# Minibinder variants against a STAS/SEC14 domain-containing protein

The target is a STAS/SEC14 domain-containing protein.

Target sequence: MIHLIDTADNVVAFRALAEVTKDDFQAVVVPSIDKLVKRINEINFLLVLDTDIGNFTSGAWLQDILVGLKHLGKWNRAAIVSDSDEIISFTNGFSYVVPGEFRGFKKLDFNKALNWAEGNI

Starting minibinder: QFYLLSRIKDPKKRKKAKKIVRKFIKDFKKFIKEVIADLDDHGVLADKDFKKHEKKLKKLINKYNRKLEKVLGPGGLTIQELFAGAGQLAVANQ

Modelled complex:
């Protein structure tokens, strides 16, 4: 299940909980990213993981791949909010190999994650 | 070079995990090329092709998670953890 998080106009933010499916991406994530790209031609993204990453179905992963392919070159800042040290370390290391900035944050640091994705810090 | 792999304290396990991840990336790039080949003019997969590629992706992820588990044990690094932002990595390397 994916919920929108109300945020600044230049960021799309989501909370993932329980099982995450293809339909969750198609109904919530894809339209929000498409609208943001149409309006400002870049993506600032925040995802809160309130579920185990293994609860993402194969359809959800494939749909994530498809949305990435659709918007190649438009990804600017992506924040992953998780209490998993492994996910945070991977996300922070990602910035060294891929255009764009990718950072992991603990759930306690949600407001820092949001401010960073917005470009305020 | 994957930063998470530097967190593996045993140098032999770290080297084996790096090889597994490198092979996964190679197979994943091949998978992405197959997905791109089936996209229509609007970047969409027909339902039949979506189901086909979903099954292939599941098999690919399970294959490499089993390889990682043999090296790192239960509760170690998984492909899904690598992918917490990794969709862009695979695409950027296309």
């Amino acid at each position: 299940m994916i919920h929108l998080i109300d945020t600044a106009d230049n960021v799309v933010a989501f909370r993932a909980l329980a099982e995450v499916t293809k339909d969750d991406f198609q109904a919530v994530v894809v339209p929000s990213i498409d609208k943001l790209v149409k309006r400002i031609n870049e993506i600032n993204f925040l995802l809160v993981l309130d579920t185990d990453i293994g609860n993402f179905t194969s359809g959800a992963w494939l749909q994530d791949i498809l949305v990435g392919l659709k918007h190649l070159g438009k990804w600017n800042r992506a924040a992953i909010v998780s209490d998993s040290d492994e996910i945070i370390s991977f996300t922070n290391g990602f910035s060294y190999v891929v255009p764009g900035e990718f950072r992991g944050f603990k759930k306690l640091d949600f407001n820092k994650a949001l401010n960073w994705a917005e470009g305020n810090i | 070079q994957f930063y998470l792999l530097s967190r593996i304290k045993d140098p032999k396990k770290r080297k084996k995990a790096k090889k597994i991840v490198r092979k996964f990336i190679k197979d994943f790039k091949k998978f992405i090329k197959e997905v791109i080949a089936d996209l229509d003019d609007h970047g969409v997969l027909a339902d039949k092709d979506f189901k086909k590629h979903e099954k292939k992706l599941k098999k690919l992820i399970n294959k490499y998670n089993r390889k990682l588990e043999k090296v790192l044990g239960p509760g170690g690094l998984t492909i899904q953890e690598l992918f917490a932002g990794a969709g862009q990595l695979a695409v950027a390397n296309q």

All structures and outcomes here are computed rather than measured, and each comparison rests on the predicted binding interface.

Design 1. Predicted binding strength for the variant with L39F and Q88G is lower than for the starting design. In a binder loop, L39 only grazes target L66, whereas F39 lies against both L66 and L69. In helix 4, Q88 rests on target W75 and F102, and glycine trades those contacts for a backbone hydrogen bond to target D64. Losing the glutamine may cost more than the ring adds, but the substitutions come together and either could be responsible. The starting design remains the current lead.

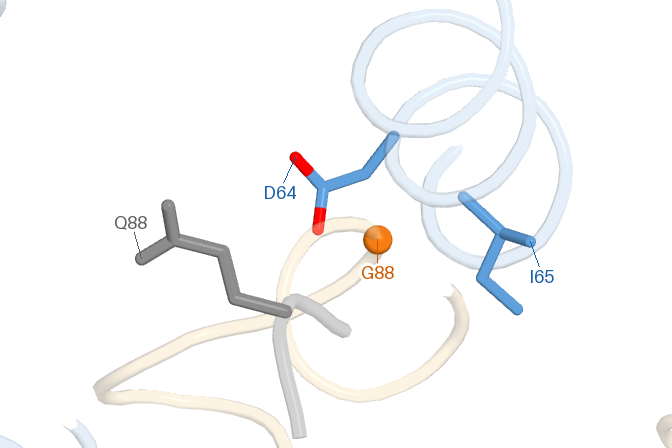
Q88G near target D64 and I65, with the old binder laid onto the new pose, the old side chain in gray, the new residue in orange and target residues in blue. Here and below, any dashes link polar atoms that lie close in one sampled model; the discussion ignores those that don't recur across predictions.

Design 2. Swap in L57P and the binder ends up weaker in the prediction. L57 sits in helix 2, against target W61 and L62. Proline keeps both partners and also reaches target I65, although binder Q88 loses target W75. The local contacts hardly explain the decline. The likelier cause is the backbone, since proline lacks the amide hydrogen that a helix uses for hydrogen bonding. Leucine stays.

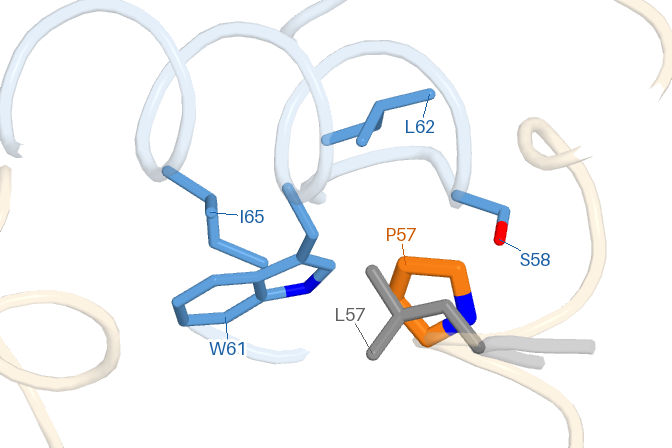
L57P with target S58, W61, L62 and I65.

Design 3. F50L greatly weakens predicted binding. In the current lead, F50 projects from helix 2 into a patch formed by target K22, G59, L62 and L66. The variant cannot be placed reliably on the target, so there are no new contacts to interpret. Leucine is still hydrophobic, which suggests that this patch needs the breadth and flat face of the ring. F50 is retained.

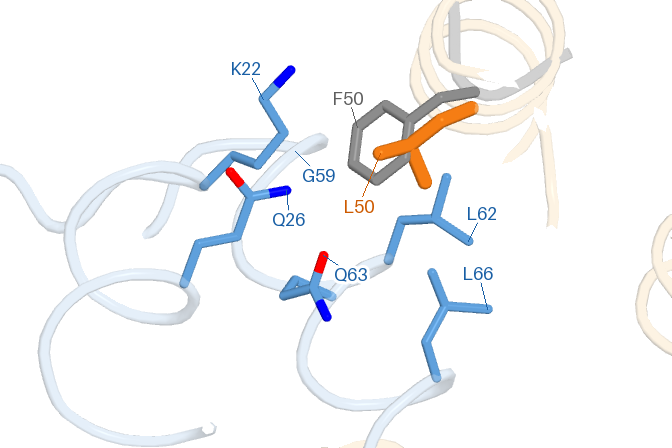
F50L laid onto the earlier design's pose, among target K22, Q26, G59, L62, Q63 and L66.

Design 4. From what the model says, L57G likely diminishes binding by a large margin, and it yields no trustworthy bound arrangement. Glycine removes the side chain that covers target W61 and L62, and it also tends to loosen a helix. Proline at least keeps some nonpolar surface there, which may be why it does less harm. The current lead is unchanged.

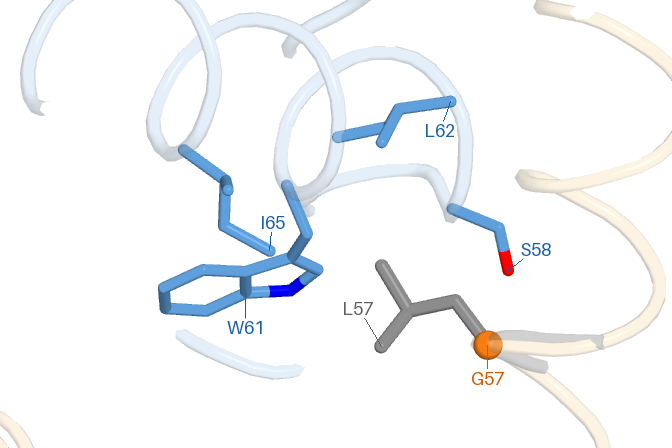
L57G laid onto the earlier design's pose, beside target S58, W61, L62 and I65.

Design 5. With F2Y, the predicted interaction is reinforced. F2, in the binder's N-terminal loop, lies on target F90, yet the tyrosine finds no consistent partner. The gains appear elsewhere: binder Y3 meets target Y96, and binder L77 and E81 settle against target F90, while binder Q88 loses target W75. The more polar ring may shift the loop and let other residues use that surface, so the benefit looks indirect. This design becomes the current lead.

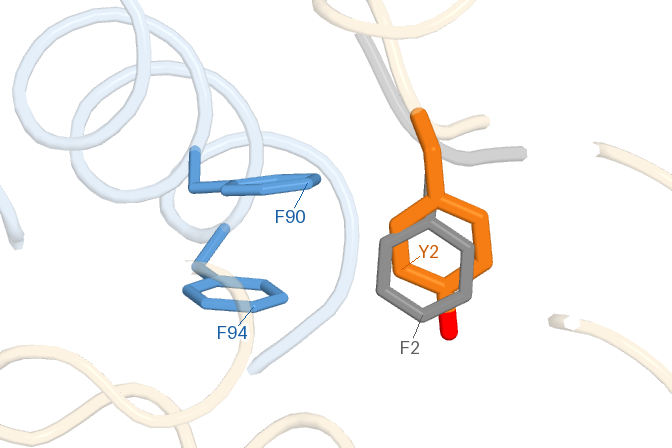
F2Y with target F90 and F94.

Design 6. Computed binding strength for the L39W variant is lower than for the current lead. Where leucine just brushes target L66, the indole spreads over L66, L69 and K70. At the same time, binder Y3 comes away from target G93 and Y96. A large ring in this loop may gain local contact at the expense of the fit elsewhere, a reading compatible with the design containing L39F. Leucine is kept.

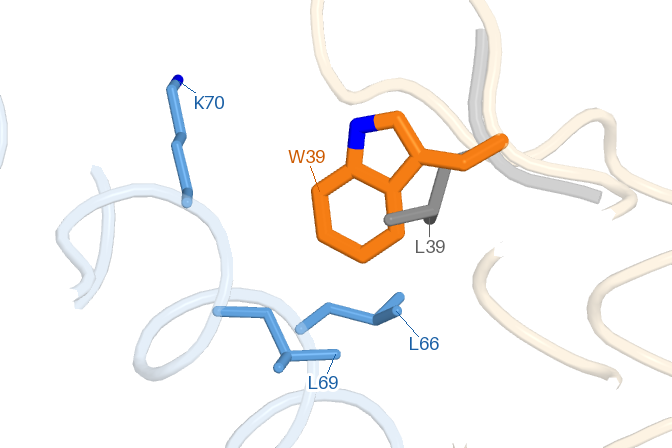
L39W with target L66, L69 and K70.

Design 7. Swap in E54L and the modelled binder ends up far weaker. E54, in helix 2, lies against target S58 and G59 and hydrogen bonds to the G59 backbone. With leucine, the prediction settles on no dependable complex. A leucine side chain cannot accept that bond, so the glutamate probably serves as a polar anchor that positions the helix. It stays in place.

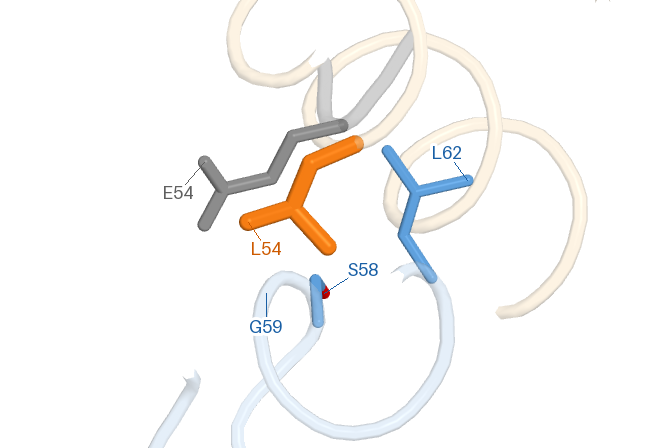
E54L laid onto the earlier design's pose, near target S58, G59 and L62.

Design 8. F83L improves predicted binding. This helix 3 position contacts target W61 with either side chain, and the new contact is a remote one, between binder L4 and target F94. The smaller leucine may fit more comfortably against the tryptophan and let the rest of the binder settle, though the contacts do not establish that. The current lead now carries F2Y and F83L.

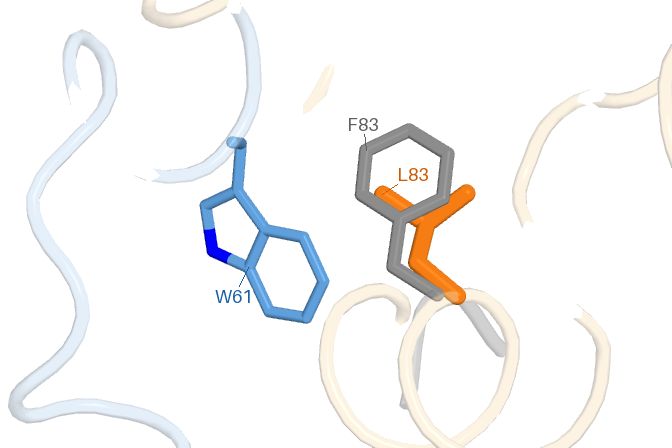
F83L beside target W61.

Design 9. According to the model, H53F together with K58D likely has no real effect on binding. Both positions are in helix 2. Phenylalanine leans on target L62 as histidine does, and aspartate keeps the lysine's contact with target S58 while adding a hydrogen bond to it. These positions may simply be tolerant, or the effects may cancel. Neither substitution is carried forward.

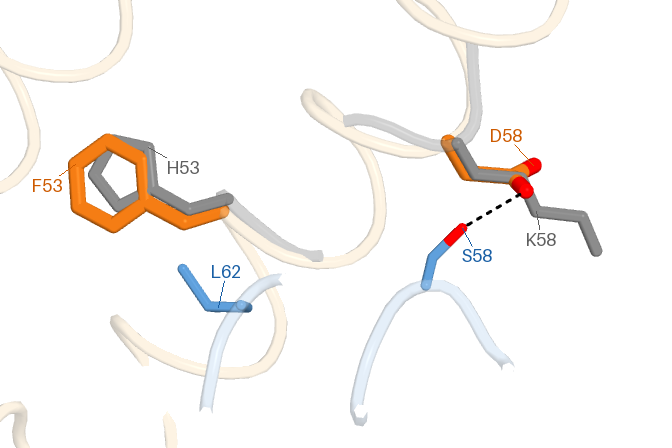
H53F and K58D with target S58 and L62.

Design 10. With L4D and V44D, the modelled interaction is strengthened. Both substitutions replace hydrophobic loop residues. L4 lies on target F90 and F94, whereas D4 only skims S89 and F90. V44 has no regular partner, and D44 comes just within reach of target K70, where opposite charges could help. Meanwhile, binder Y2 gains target G93, binder Y3 gains target F90, and binder E81 stops pressing against target E86 and F90. The gain could come from the rearranged N-terminal loop or from the added charge, and neither substitution can be credited alone. Both join the current lead.

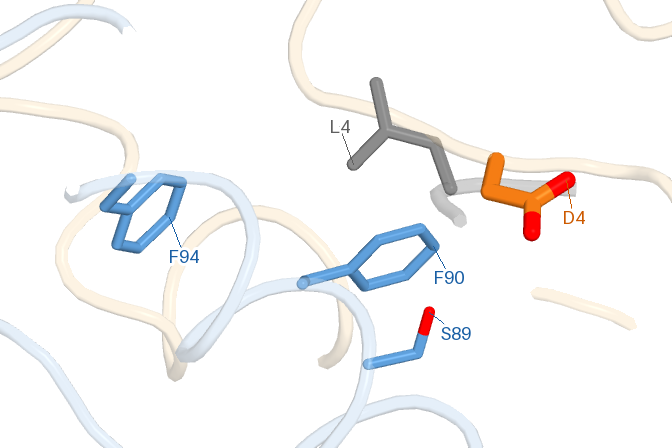
L4D with target S89, F90 and F94.

Design 11. Predicted binding strength for the G87L variant is higher than for the current lead. G87, in helix 4, makes only glancing contact with target F94, and leucine supplies a side chain that sits against the ring. Binder Y3 also reaches target F94 as binder A86 leaves it, binder Y2 moves from target G93 to Y96, and binder E81 returns to target F90. Leucine plausibly helps both by covering aromatic surface and by steadying the helix. It is carried forward.

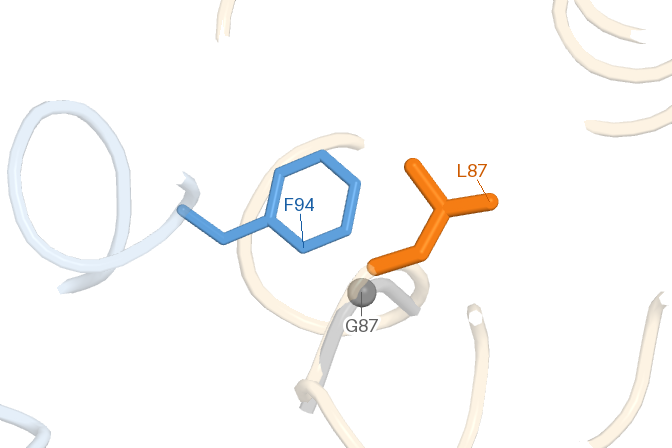
G87L beside target F94.

Design 12. Swap in L45F and A90L and the binder ends up much weaker in the model, with a different pose on the target. The loop residue L45 nestles against target L62 and L66, but F45 lies on K70 instead. In helix 4, A90 contacts target F94, whereas L90 merely grazes V97. One or both of the larger side chains may not fit the original arrangement, though the changed pose makes the cause hard to assign. Both are dropped.

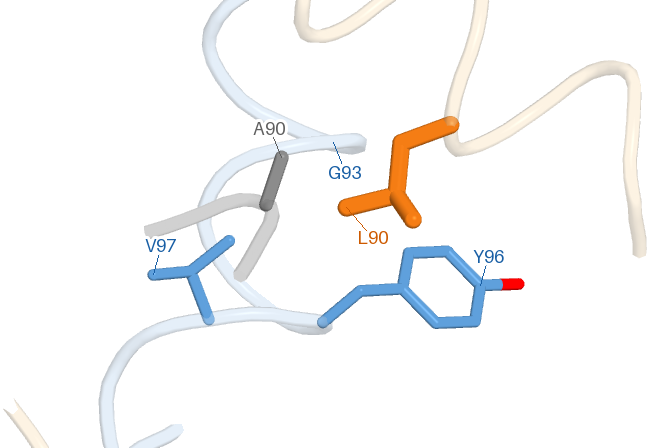
A90L near target G93, Y96 and V97, with the old binder laid onto the new pose.

Design 13. L45H sharply weakens predicted binding. Histidine gives up the leucine's contacts with target L62 and L66 and finds no lasting replacement. Other contacts shift too: binder F31 picks up target L62, while binder Y2 loses target F94 and binder A86 loses target F102. This design isolates position 45 and, taken with the previous one, suggests that the target's leucines suit an aliphatic side chain better than a ring. L45 stays.

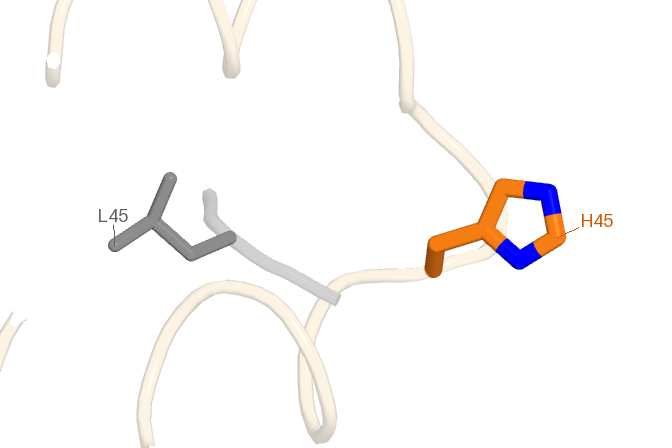
L45H with the old binder laid onto the new pose and no target residue near enough to draw.

Design 14. From what the model says, G85V with L89Y likely diminishes binding severely. G85, in helix 3, lies lightly against target I87, F90, T91 and F94, and valine makes firmer contact with F90 and F94. In helix 4, L89 touches target G68, V98 and F102, while tyrosine keeps V98 and shifts to F94 and V97. Binder Y2 and Y3 both lose target F94, and Y2 also loses target Y96. The added bulk may crowd the N-terminal tyrosines off this surface, but either substitution could do that. The current lead stands.

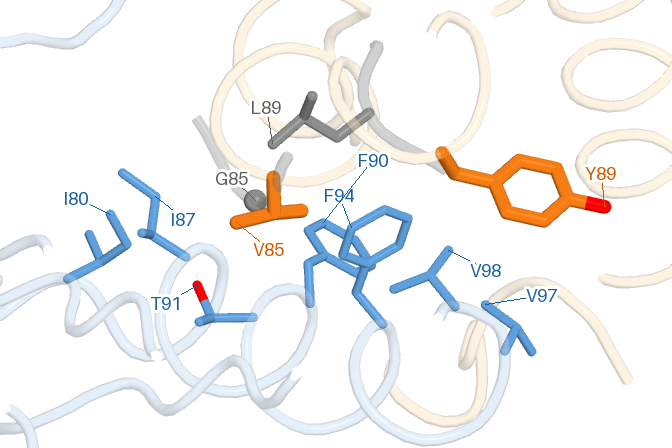
G85V and L89Y among target I80, I87, F90, T91, F94, V97 and V98.

Design 15. With L57N and E81R, the predicted interaction is badly undermined. In helix 3, E81 sits near the like-charged target E86 and contacts target I87 and F90. Arginine instead forms a salt bridge with E86, which looks favorable in itself. N57, however, only skims target S58, W61, L62 and I65, where leucine rests firmly on W61 and L62. Given the proline and glycine results, losing L57 is the likelier cause, although E81R is not tested alone. Neither is kept.

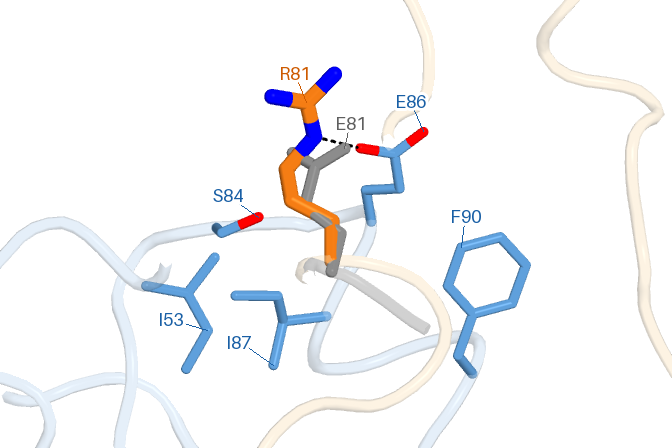
E81R with target I53, S84, E86, I87 and F90.

Design 16. Expected binding strength for the Y3F variant is about level with the current lead. Either ring in this loop position lies against target F90 and F94, and the variant adds a contact between binder A90 and target V97. The aromatic ring apparently does the work, with little help from the hydroxyl. Y3 is retained.

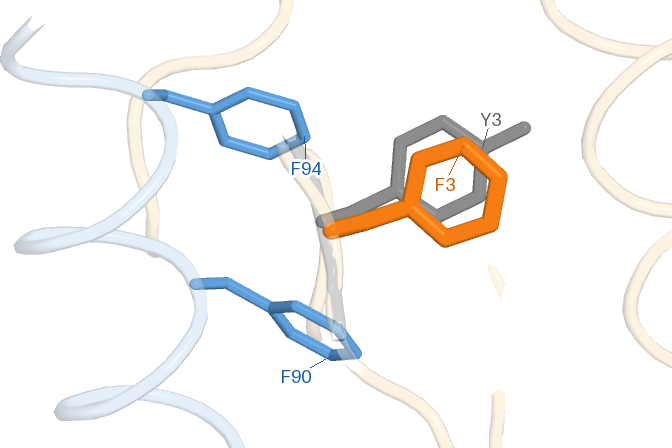
Y3F with target F90 and F94.

The best of the series is design 11, which carries F2Y, L4D, V44D, F83L and G87L. It is predicted to bind far better than the starting design, and its interface is modelled with confidence.

Final sequence: QYYDLSRIKDPKKRKKAKKIVRKFIKDFKKFIKEVIADLDDHGDLADKDFKKHEKKLKKLINKYNRKLEKVLGPGGLTIQELLAGALQLAVANQ

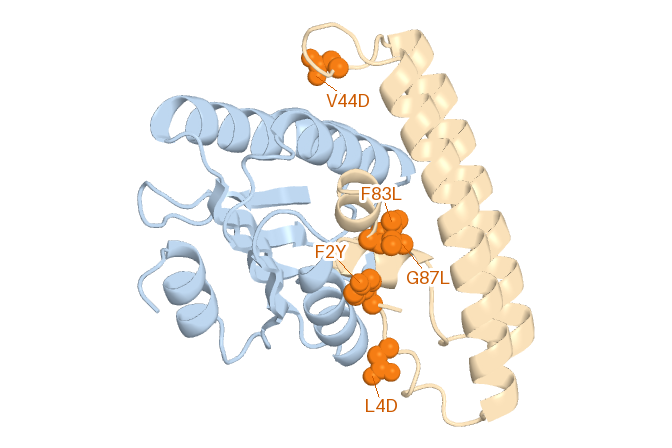
The whole final complex, with the target in pale blue, the binder in pale orange and the side chains that differ from the start as orange spheres.

The predictions favor a binder that covers two largely hydrophobic regions of this target. Around target W61, L62 and L66, they call for an aromatic ring at binder position 50 and leucines at 45 and 57, with a glutamate at 54 to hydrogen bond to the backbone of target G59. At binder position 83, leucine suits target W61 better than phenylalanine does.

Around target F90, F94 and Y96, the predictions favor tyrosine at binder position 2, either tyrosine or phenylalanine at 3, and leucine at 87. Aspartates at binder loop positions 4 and 44 are favored as a pair, and positions 53 and 58 tolerate the paired change tried there.

The changes to avoid in the binder are shrinking F50, making E54 hydrophobic, putting histidine at 45 or tryptophan at 39, and placing a helix-breaking residue at 57. Phenylalanine at 39 or 45, asparagine at 57, glycine at 88 and extra bulk at 85, 89 or 90 are also suspect, though that evidence comes only from paired substitutions. In these models, a new local contact is worth little if the established contacts on either region are lost to make it.